User: A single histidine sits on a strand in the patch of interest on BsSco, a bacterial protein, and the rest of the patch is mostly strands and loops. What does a nanobody need in order to fit there?

Target sequence: MKMKFGFSLLLILLISAGCGSKDVEELSAINQHGEQVSVPKEYAGDYWVADFIFTNCETVCPPMTGNMSRLQAQLQEEGLDIQLVSVSVDPENDTQDKLLAFAENYQPDFEHWDFLTGYSYQDVKEWSIKSFQSPVKKMEDSNQVAHGTSFFLVGPDGNIQETYSGTKADSVTKIVEDLKKLKE

Starting nanobody: QVKLEESGGGSVQTGGSLRLTCAASGRTSDNFTYGWFRQAPGKEREFVSGIGSSPSITGYADSVKGRFTISRDNAKNTVDLQMNSLKPEDTAIYYCAAVLEFPDFNLLSLYAYWGQGTQVTVSS

Predicted structure:
């Protein structure tokens, strides 16, 4: 009487196939308009591009956010509705109003660009390293936060597809080209 | 995820040269920042040299400037440290470290991936 063991083996294989990974962990946030955002669930079902910023950043954030603005403009030229997500690494200082004022310097289309806060510094520090392998450290005796400068292309299932330099202008072209291929 | 393996360590006389290589494997990226750190017996781990995603962007500790040269080969996923004019004070375990693009090379606590280290011994 061996027929019942065959069904158990098939179930084990199905369970193994379901061990797919999700790189981006859950983060409960609010955007620049005060709206609740659950990352990555809010963006599931399509590709999106993430980076890390803060409003007191004097060095890398201007070129990075300038490149995100150029990316948005080029995606719109290609007819691609791709979500951009800029995650604050200084959430206790970066209020909704500060994020909105920061963002307005870059001519954003807020329909497809969220600026996130509403979590603790410790939460985003842990979330960034676990999800993006991107460390965050608030500097002692300073209003500066050390953070990574990459753009991350995230897939519909919450997995990171590719990383790009956020400070290099040619990353914009590479991201657009990659998205055109992925969405074919 | 990312694995780093150092090679090229060994013993050399004062004034000699060694070339260390760090080989990266796994989910690597051309956008990694790499650093070399070292730890002498009884001392804290210290920054030696770093290289950005742009290979021309490099940094050096004052104690090694002019003697050490960092370079990278993205096709091979390797980072080299050419060490010339070695001194007994350079004796240490040398560690390779990596993190996704990060402008501050010398912030040891921010590196996500570390090698096991390679011993460099400089004799009188």
């Amino acid at each position: 009487m061996k027929m019942k063991f065959g069904f158990s083996l098939l179930l084990i294989l199905l369970i193994s196939a379901g061990c797919g990974s999700k790189d981006v962990e859950e983060l409960s946030a609010i955007n620049q308009h005060g709206e609740q955002v659950s990352v990555p669930k809010e963006y599931a079902g399509d590709y999106w591009v993430a980076d890390f910023i803060f409003t007191n950043c004097e060095t890398v954030c201007p070129p990075m956010t300038g490149n995100m603005s150029r990316l948005q403009a080029q995606l719109q030229e290609e007819g691609l509705d791709i979500q951009l997500v800029s995650v604050s690494v200084d959430p206790e200082n970066d209020t909704q109003d500060k994020l909105l004022a920061f963002a307005e310097n870059y001519q954003p289309d807020f329909e497809h660009w969220d600026f996130l806060t509403g979590y603790s510094y410790q939460d985003v520090k842990e979330w960034s390293i676990k999800s993006f392998q991107s460390p965050v450290k608030k500097m002692e005796d300073s209003n500066q936060v050390a953070h990574g400068t990459s753009f991350f292309l995230v897939g519909p299932d919450g997995n990171i597809q590719e990383t790009y330099s956020g400070t290099k202008a040619d990353s914009v072209t590479k991201i657009v080209e990659d998205l055109k291929k992925l969405k074919e | 995820q990312v694995k780093l393996e150092e090679s090229g360590g060994g013993s050399v006389q004062t004034g000699g040269s060694l070339r260390l290589t760090c080989a990266a494997s796994g989910r690597t990226s051309d956008n990694f920042t790499y650093g070399w750190f070292r730890q002498a017996p009884g001392k804290e781990r210290e920054f030696v040299s770093g290289i950005g995603s742009s290979p021309s962007i490099t940094g050096y500790a004052d104690s090694v400037k002019g003697r050490f040269t960092i370079s990278r080969d993205n096709a091979k996923n390797t980072v080299d440290l050419q060490m010339n004019s070695l001194k007994p004070e350079d004796t240490a375990i040398y560690y390779c470290a990596a993190v996704l693009e990060f402008p501050d090379f010398n912030l040891l606590s921010l590196y996500a991936y570390w090698g096991q280290g390679t011993q460099v011994t400089v004799s009188s």

Model: We can follow the edits one by one, comparing each mutant with the working design, meaning the best so far. All structures and outcomes here are computed, and none is measured. Residues are numbered sequentially along each chain, not by an antibody scheme.

User: What does S53R do in the binder's CDR2?

Model: The starting design has no reliable placement on the target, so S53 has no known partners. The edit is predicted to weaken binding, and the start remains the working design. The mutant's placement is uncertain too, so contacts can't explain the result.

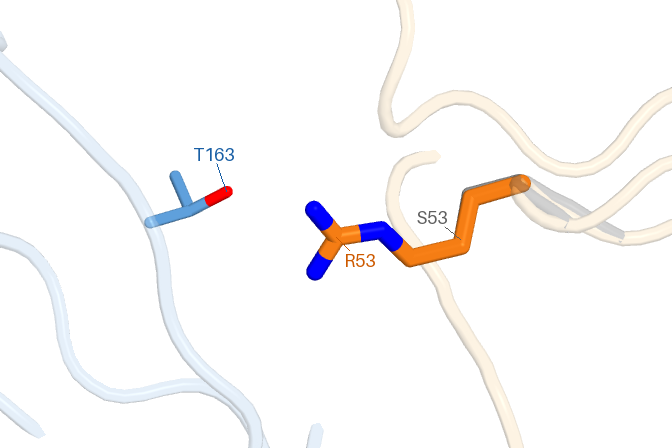
S53R near target T163, with the old binder laid onto the new pose; in close-ups the old side chain is gray, the new one orange and target residues blue. These views use one predicted model apiece and draw its polar contacts as dashes; the discussion ignores those that don't recur across predictions.

User: And E101L, in CDR3?

Model: E101 likewise has no contacts that can be assigned. Trading its acid for a hydrophobic leucine is expected to hurt, so glutamate stays. Neither version settles into a dependable pose, which leaves the cause open.

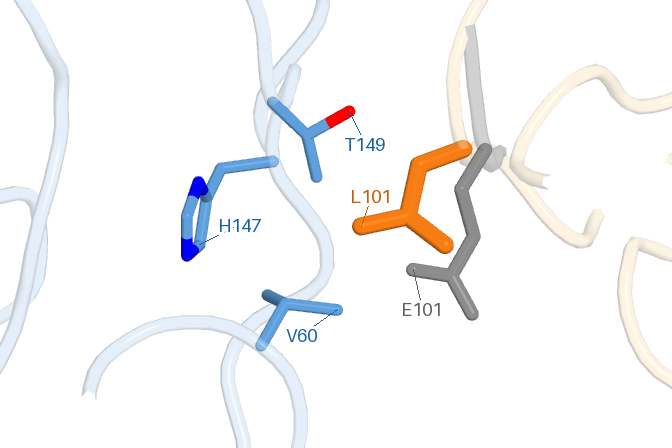
E101L with target V60, H147 and T149, the old binder laid onto the new pose.

User: What about S54D?

Model: This puts a negative charge in place of a CDR2 serine whose partners are unknown. Predicted binding is essentially unchanged, and the edit is not carried forward. The pose remains unresolved.

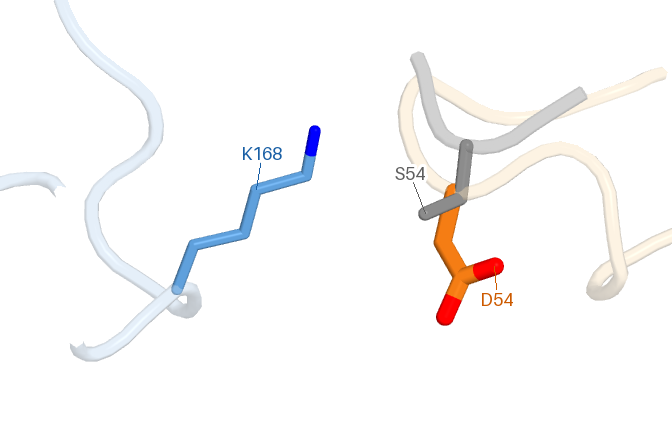
S54D beside target K168.

User: How does F102S fare?

Model: It replaces a CDR3 aromatic ring, whose contacts are undefined, with a small hydroxyl. The mutant scores below the working design and is dropped. Losing nonpolar surface may be the cost, but there is no trustworthy pose to confirm it.

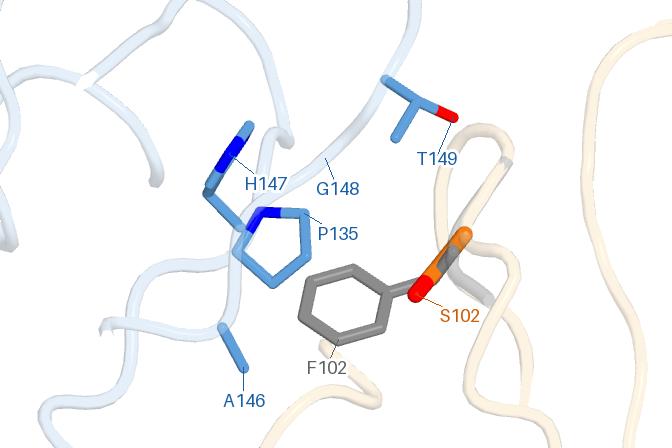
F102S among target P135, A146, H147, G148 and T149.

User: What happens with L107N?

Model: L107, also in CDR3, can't be placed against the target either. With asparagine, similar in size but polar, predicted binding is reduced, so leucine stays. The mutant's orientation is just as unclear, making a need for hydrophobicity here only a guess.

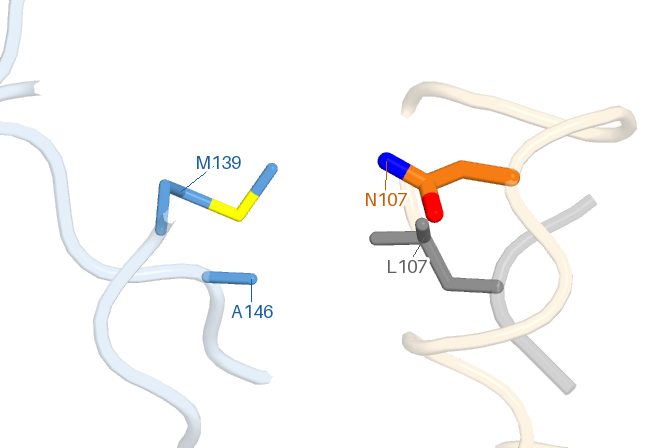
L107N with target M139 and A146.

User: Suppose position 101 becomes aromatic, with E101F?

Model: The glutamate's partners are still undetermined. Phenylalanine is predicted to weaken binding and is not kept. Again no firm pose emerges, though two hydrophobic replacements losing ground suggests that the polar end of glutamate matters.

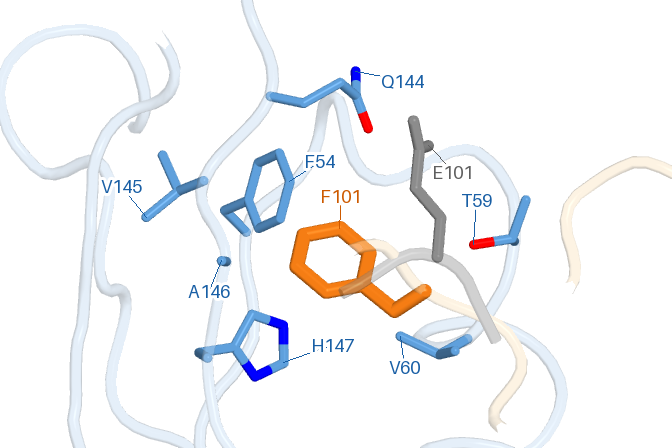
E101F near target T59, V60, A146 and H147, with the old binder laid onto the new pose.

User: What does D104E do?

Model: It lengthens a CDR3 acid by one carbon, and the old aspartate has no assignable contacts. Predicted binding is improved, and this mutant becomes the working design. The binder now has a credible pose, in which E104 only grazes target A146. Extra reach or flexibility may help the loop settle, but so light a contact doesn't explain the gain by itself.

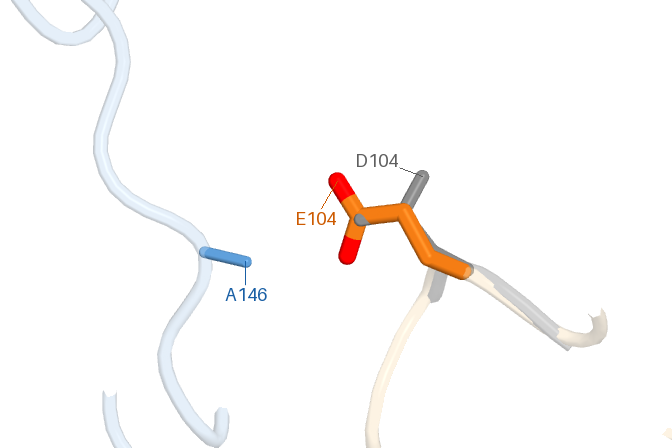
D104E beside target A146.

User: From there, what about L110R?

Model: L110, in CDR3, rests against target P135 and K137. The mutant scores far below the working design and is discarded. It no longer has a reliable pose, plausibly because a long, positive arginine suits neither the nonpolar proline ring nor the like charge of the lysine.

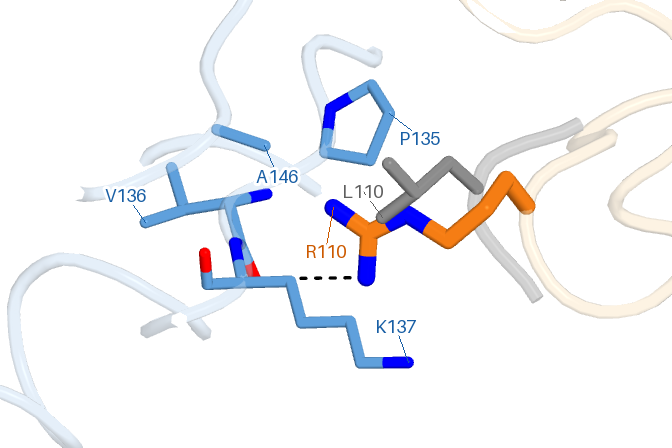
L110R with target P135, V136, K137 and A146.

User: And L100S?

Model: The binder's L100, in CDR3, lies against target F152 and T163, both on strands. Serine is expected to hurt badly, so leucine is retained. The placement becomes uncertain, probably because serine is too short and polar to cover the phenyl ring and the threonine.

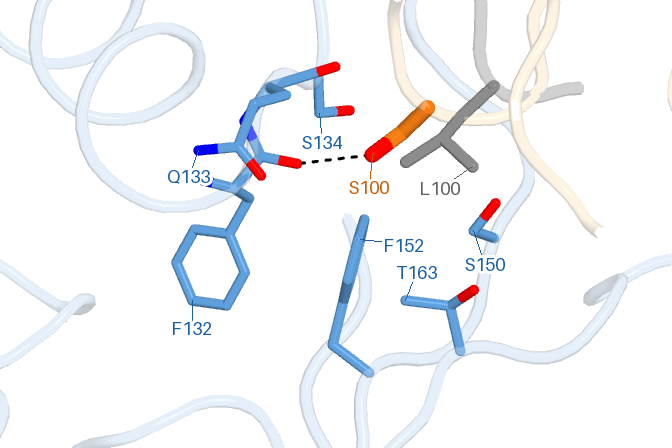
L100S with target F132, S150, F152 and T163.

User: How does L110V compare?

Model: It replaces the same leucine that meets target P135 and K137. The edit is predicted to strengthen binding greatly, and it joins D104E in the working design. V110 keeps the packing with P135 and gives up K137. Taken with the arginine result, this suggests that a compact nonpolar group fits the proline without crowding the lysine.

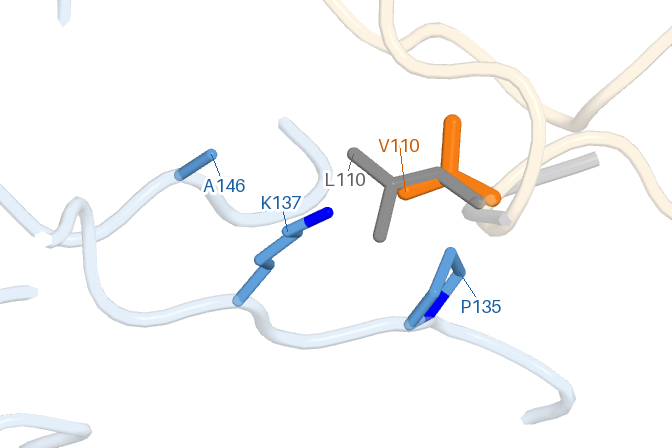
L110V beside target P135, K137 and A146.

User: What does L100A give?

Model: In the current working design, L100 sits against target S150, F152 and T163. Predicted binding is sharply reduced, and the edit is dropped. A100 just brushes S150 and reaches neither of the others. Since both alanine and serine fall far short, the position seems to need leucine's bulk, and being nonpolar is not enough.

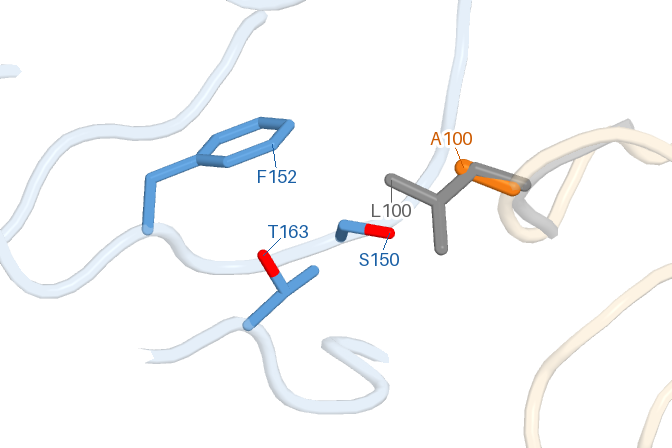
L100A with target S150, F152 and T163.

User: What about E101I?

Model: E101 now has defined partners. Its backbone hydrogen-bonds to the backbone of target T149, and it makes further hydrogen bonds to T149, S165 and T167 while lying against T149 and S165. The mutant scores far below the working design, which stays as it is. No dependable pose survives. Isoleucine's side chain can't accept hydrogen bonds from these hydroxyl-bearing residues, a likely problem for leucine and phenylalanine as well.

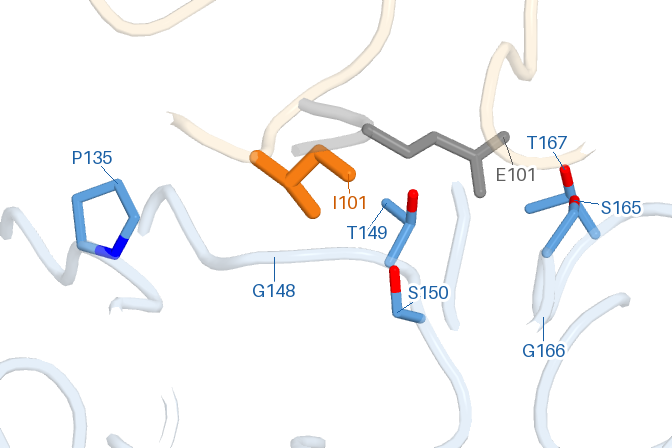
E101I among target T149, S150, S165 and T167.

User: And E101Y, which has a hydroxyl of its own?

Model: It replaces the same glutamate, bonded to target T149, S165 and T167. Tyrosine is predicted to weaken binding severely and is not adopted. The binder again loses its clear placement. One hydroxyl on a large, rigid ring is probably no substitute for a flexible carboxylate that can accept several hydrogen bonds.

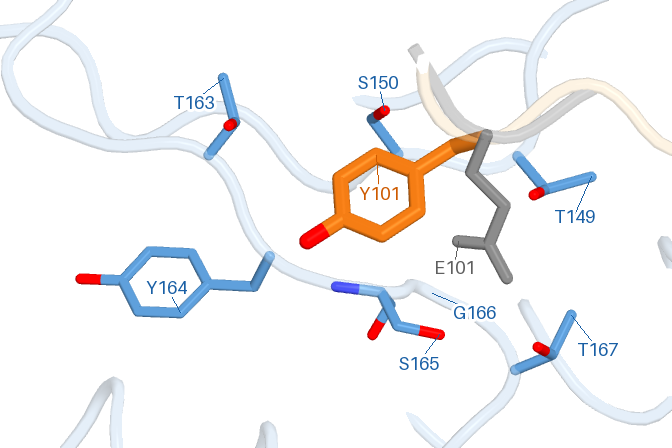
E101Y with target T149, S150, Y164, S165 and T167.

User: Over in CDR1, what does N31L do?

Model: N31 makes only glancing contact with target T163, Y164, S165 and K168. The edit is expected to help, and it enters the working design. L31 packs against T163, Y164 and S165, so a nonpolar side chain seems to cover this strand better than the amide. CDR3 contacts shift too, which may contribute: binder E101 gains a hydrogen bond to target S150, while binder L100 stops packing against that serine.

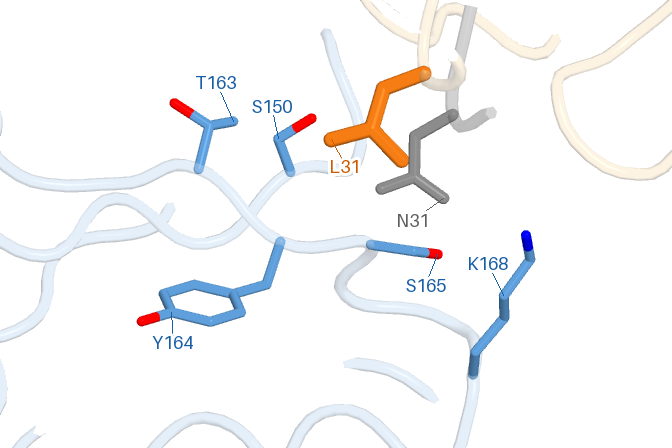
N31L with target S150, T163, Y164, S165 and K168.

User: What if that leucine is shortened, with L31V?

Model: L31 lies along target T163, Y164 and S165. The valine mutant scores far below the working design, so leucine stays. Its pose is unreliable, perhaps because a shorter side chain that branches next to the backbone can't reach the strand in the same way. The same substitution is favored at binder position 110, so its value depends on the surroundings.

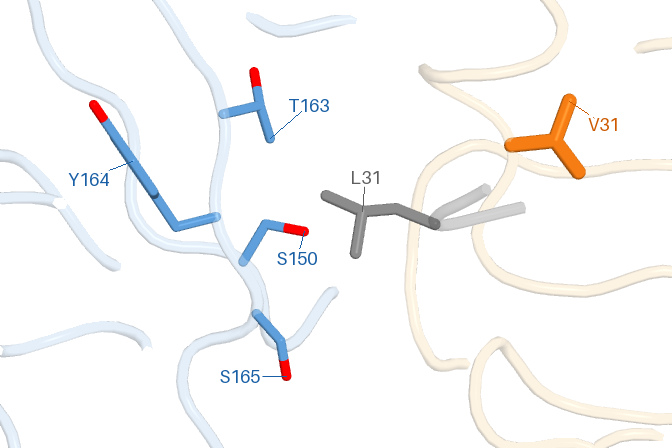
L31V near target S150, T163, Y164 and S165, with the mutant laid onto the earlier design's pose.

User: How about Y113Q?

Model: Y113, at the end of CDR3, only skims target Q133. Predicted binding is about the same, and the working design keeps tyrosine. Q113 has no consistent contact with the target, which suggests that this position lies at the rim and contributes little.

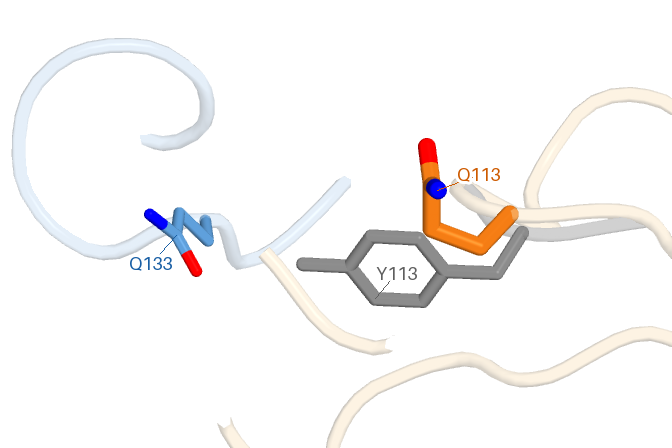
Y113Q beside target Q133.

User: Which design comes out best overall?

Model: The one carrying N31L/D104E/L110V. It scores far above the start, and its interface is predicted with confidence, though whether it really binds is unknown.

Final sequence: QVKLEESGGGSVQTGGSLRLTCAASGRTSDLFTYGWFRQAPGKEREFVSGIGSSPSITGYADSVKGRFTISRDNAKNTVDLQMNSLKPEDTAIYYCAAVLEFPEFNLLSVYAYWGQGTQVTVSS

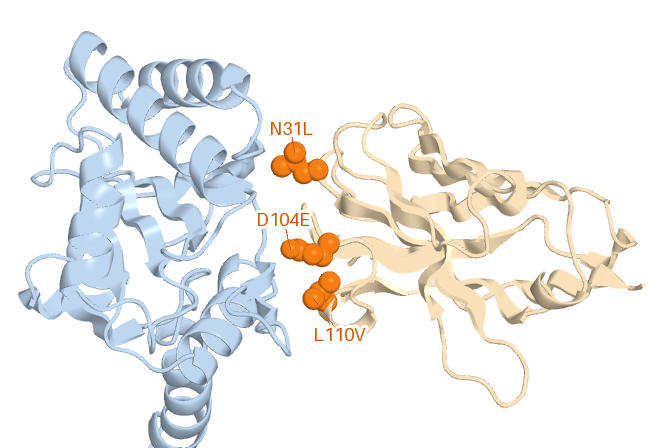
The whole final complex, with the target pale blue, the binder pale orange and the side chains that differ from the start as orange spheres.

User: So what does this target want from a binder?

Model: The predictions favor an interface carried mainly by CDR3, with a polar anchor surrounded by nonpolar packing. The anchor is binder E101, which in the final design pairs its backbone with target T149 and hydrogen-bonds to target S150 and S165.

On one side of it, L100 supplies the bulk to reach target F152 and T163. On the other, F102 covers target P135, A146, G148 and the site's histidine, H147. Binder L107 meets target M139, and the compact V110 meets target P135. Binder V99 also rests on that proline, and P103 on target V60 and T149, although no edit tests either. At binder position 104, beside target A146, glutamate is favored over aspartate. From CDR1, a leucine at 31 is preferred for the target strand from T163 to S165.

The predictions argue against hydrophobic or aromatic replacements at binder position 101, small side chains at 100, serine at 102, asparagine at 107, valine at 31 and arginine at 53 or 110. They favor keeping the glutamate among the target's hydroxyls and matching each nonpolar side chain to the size of its space.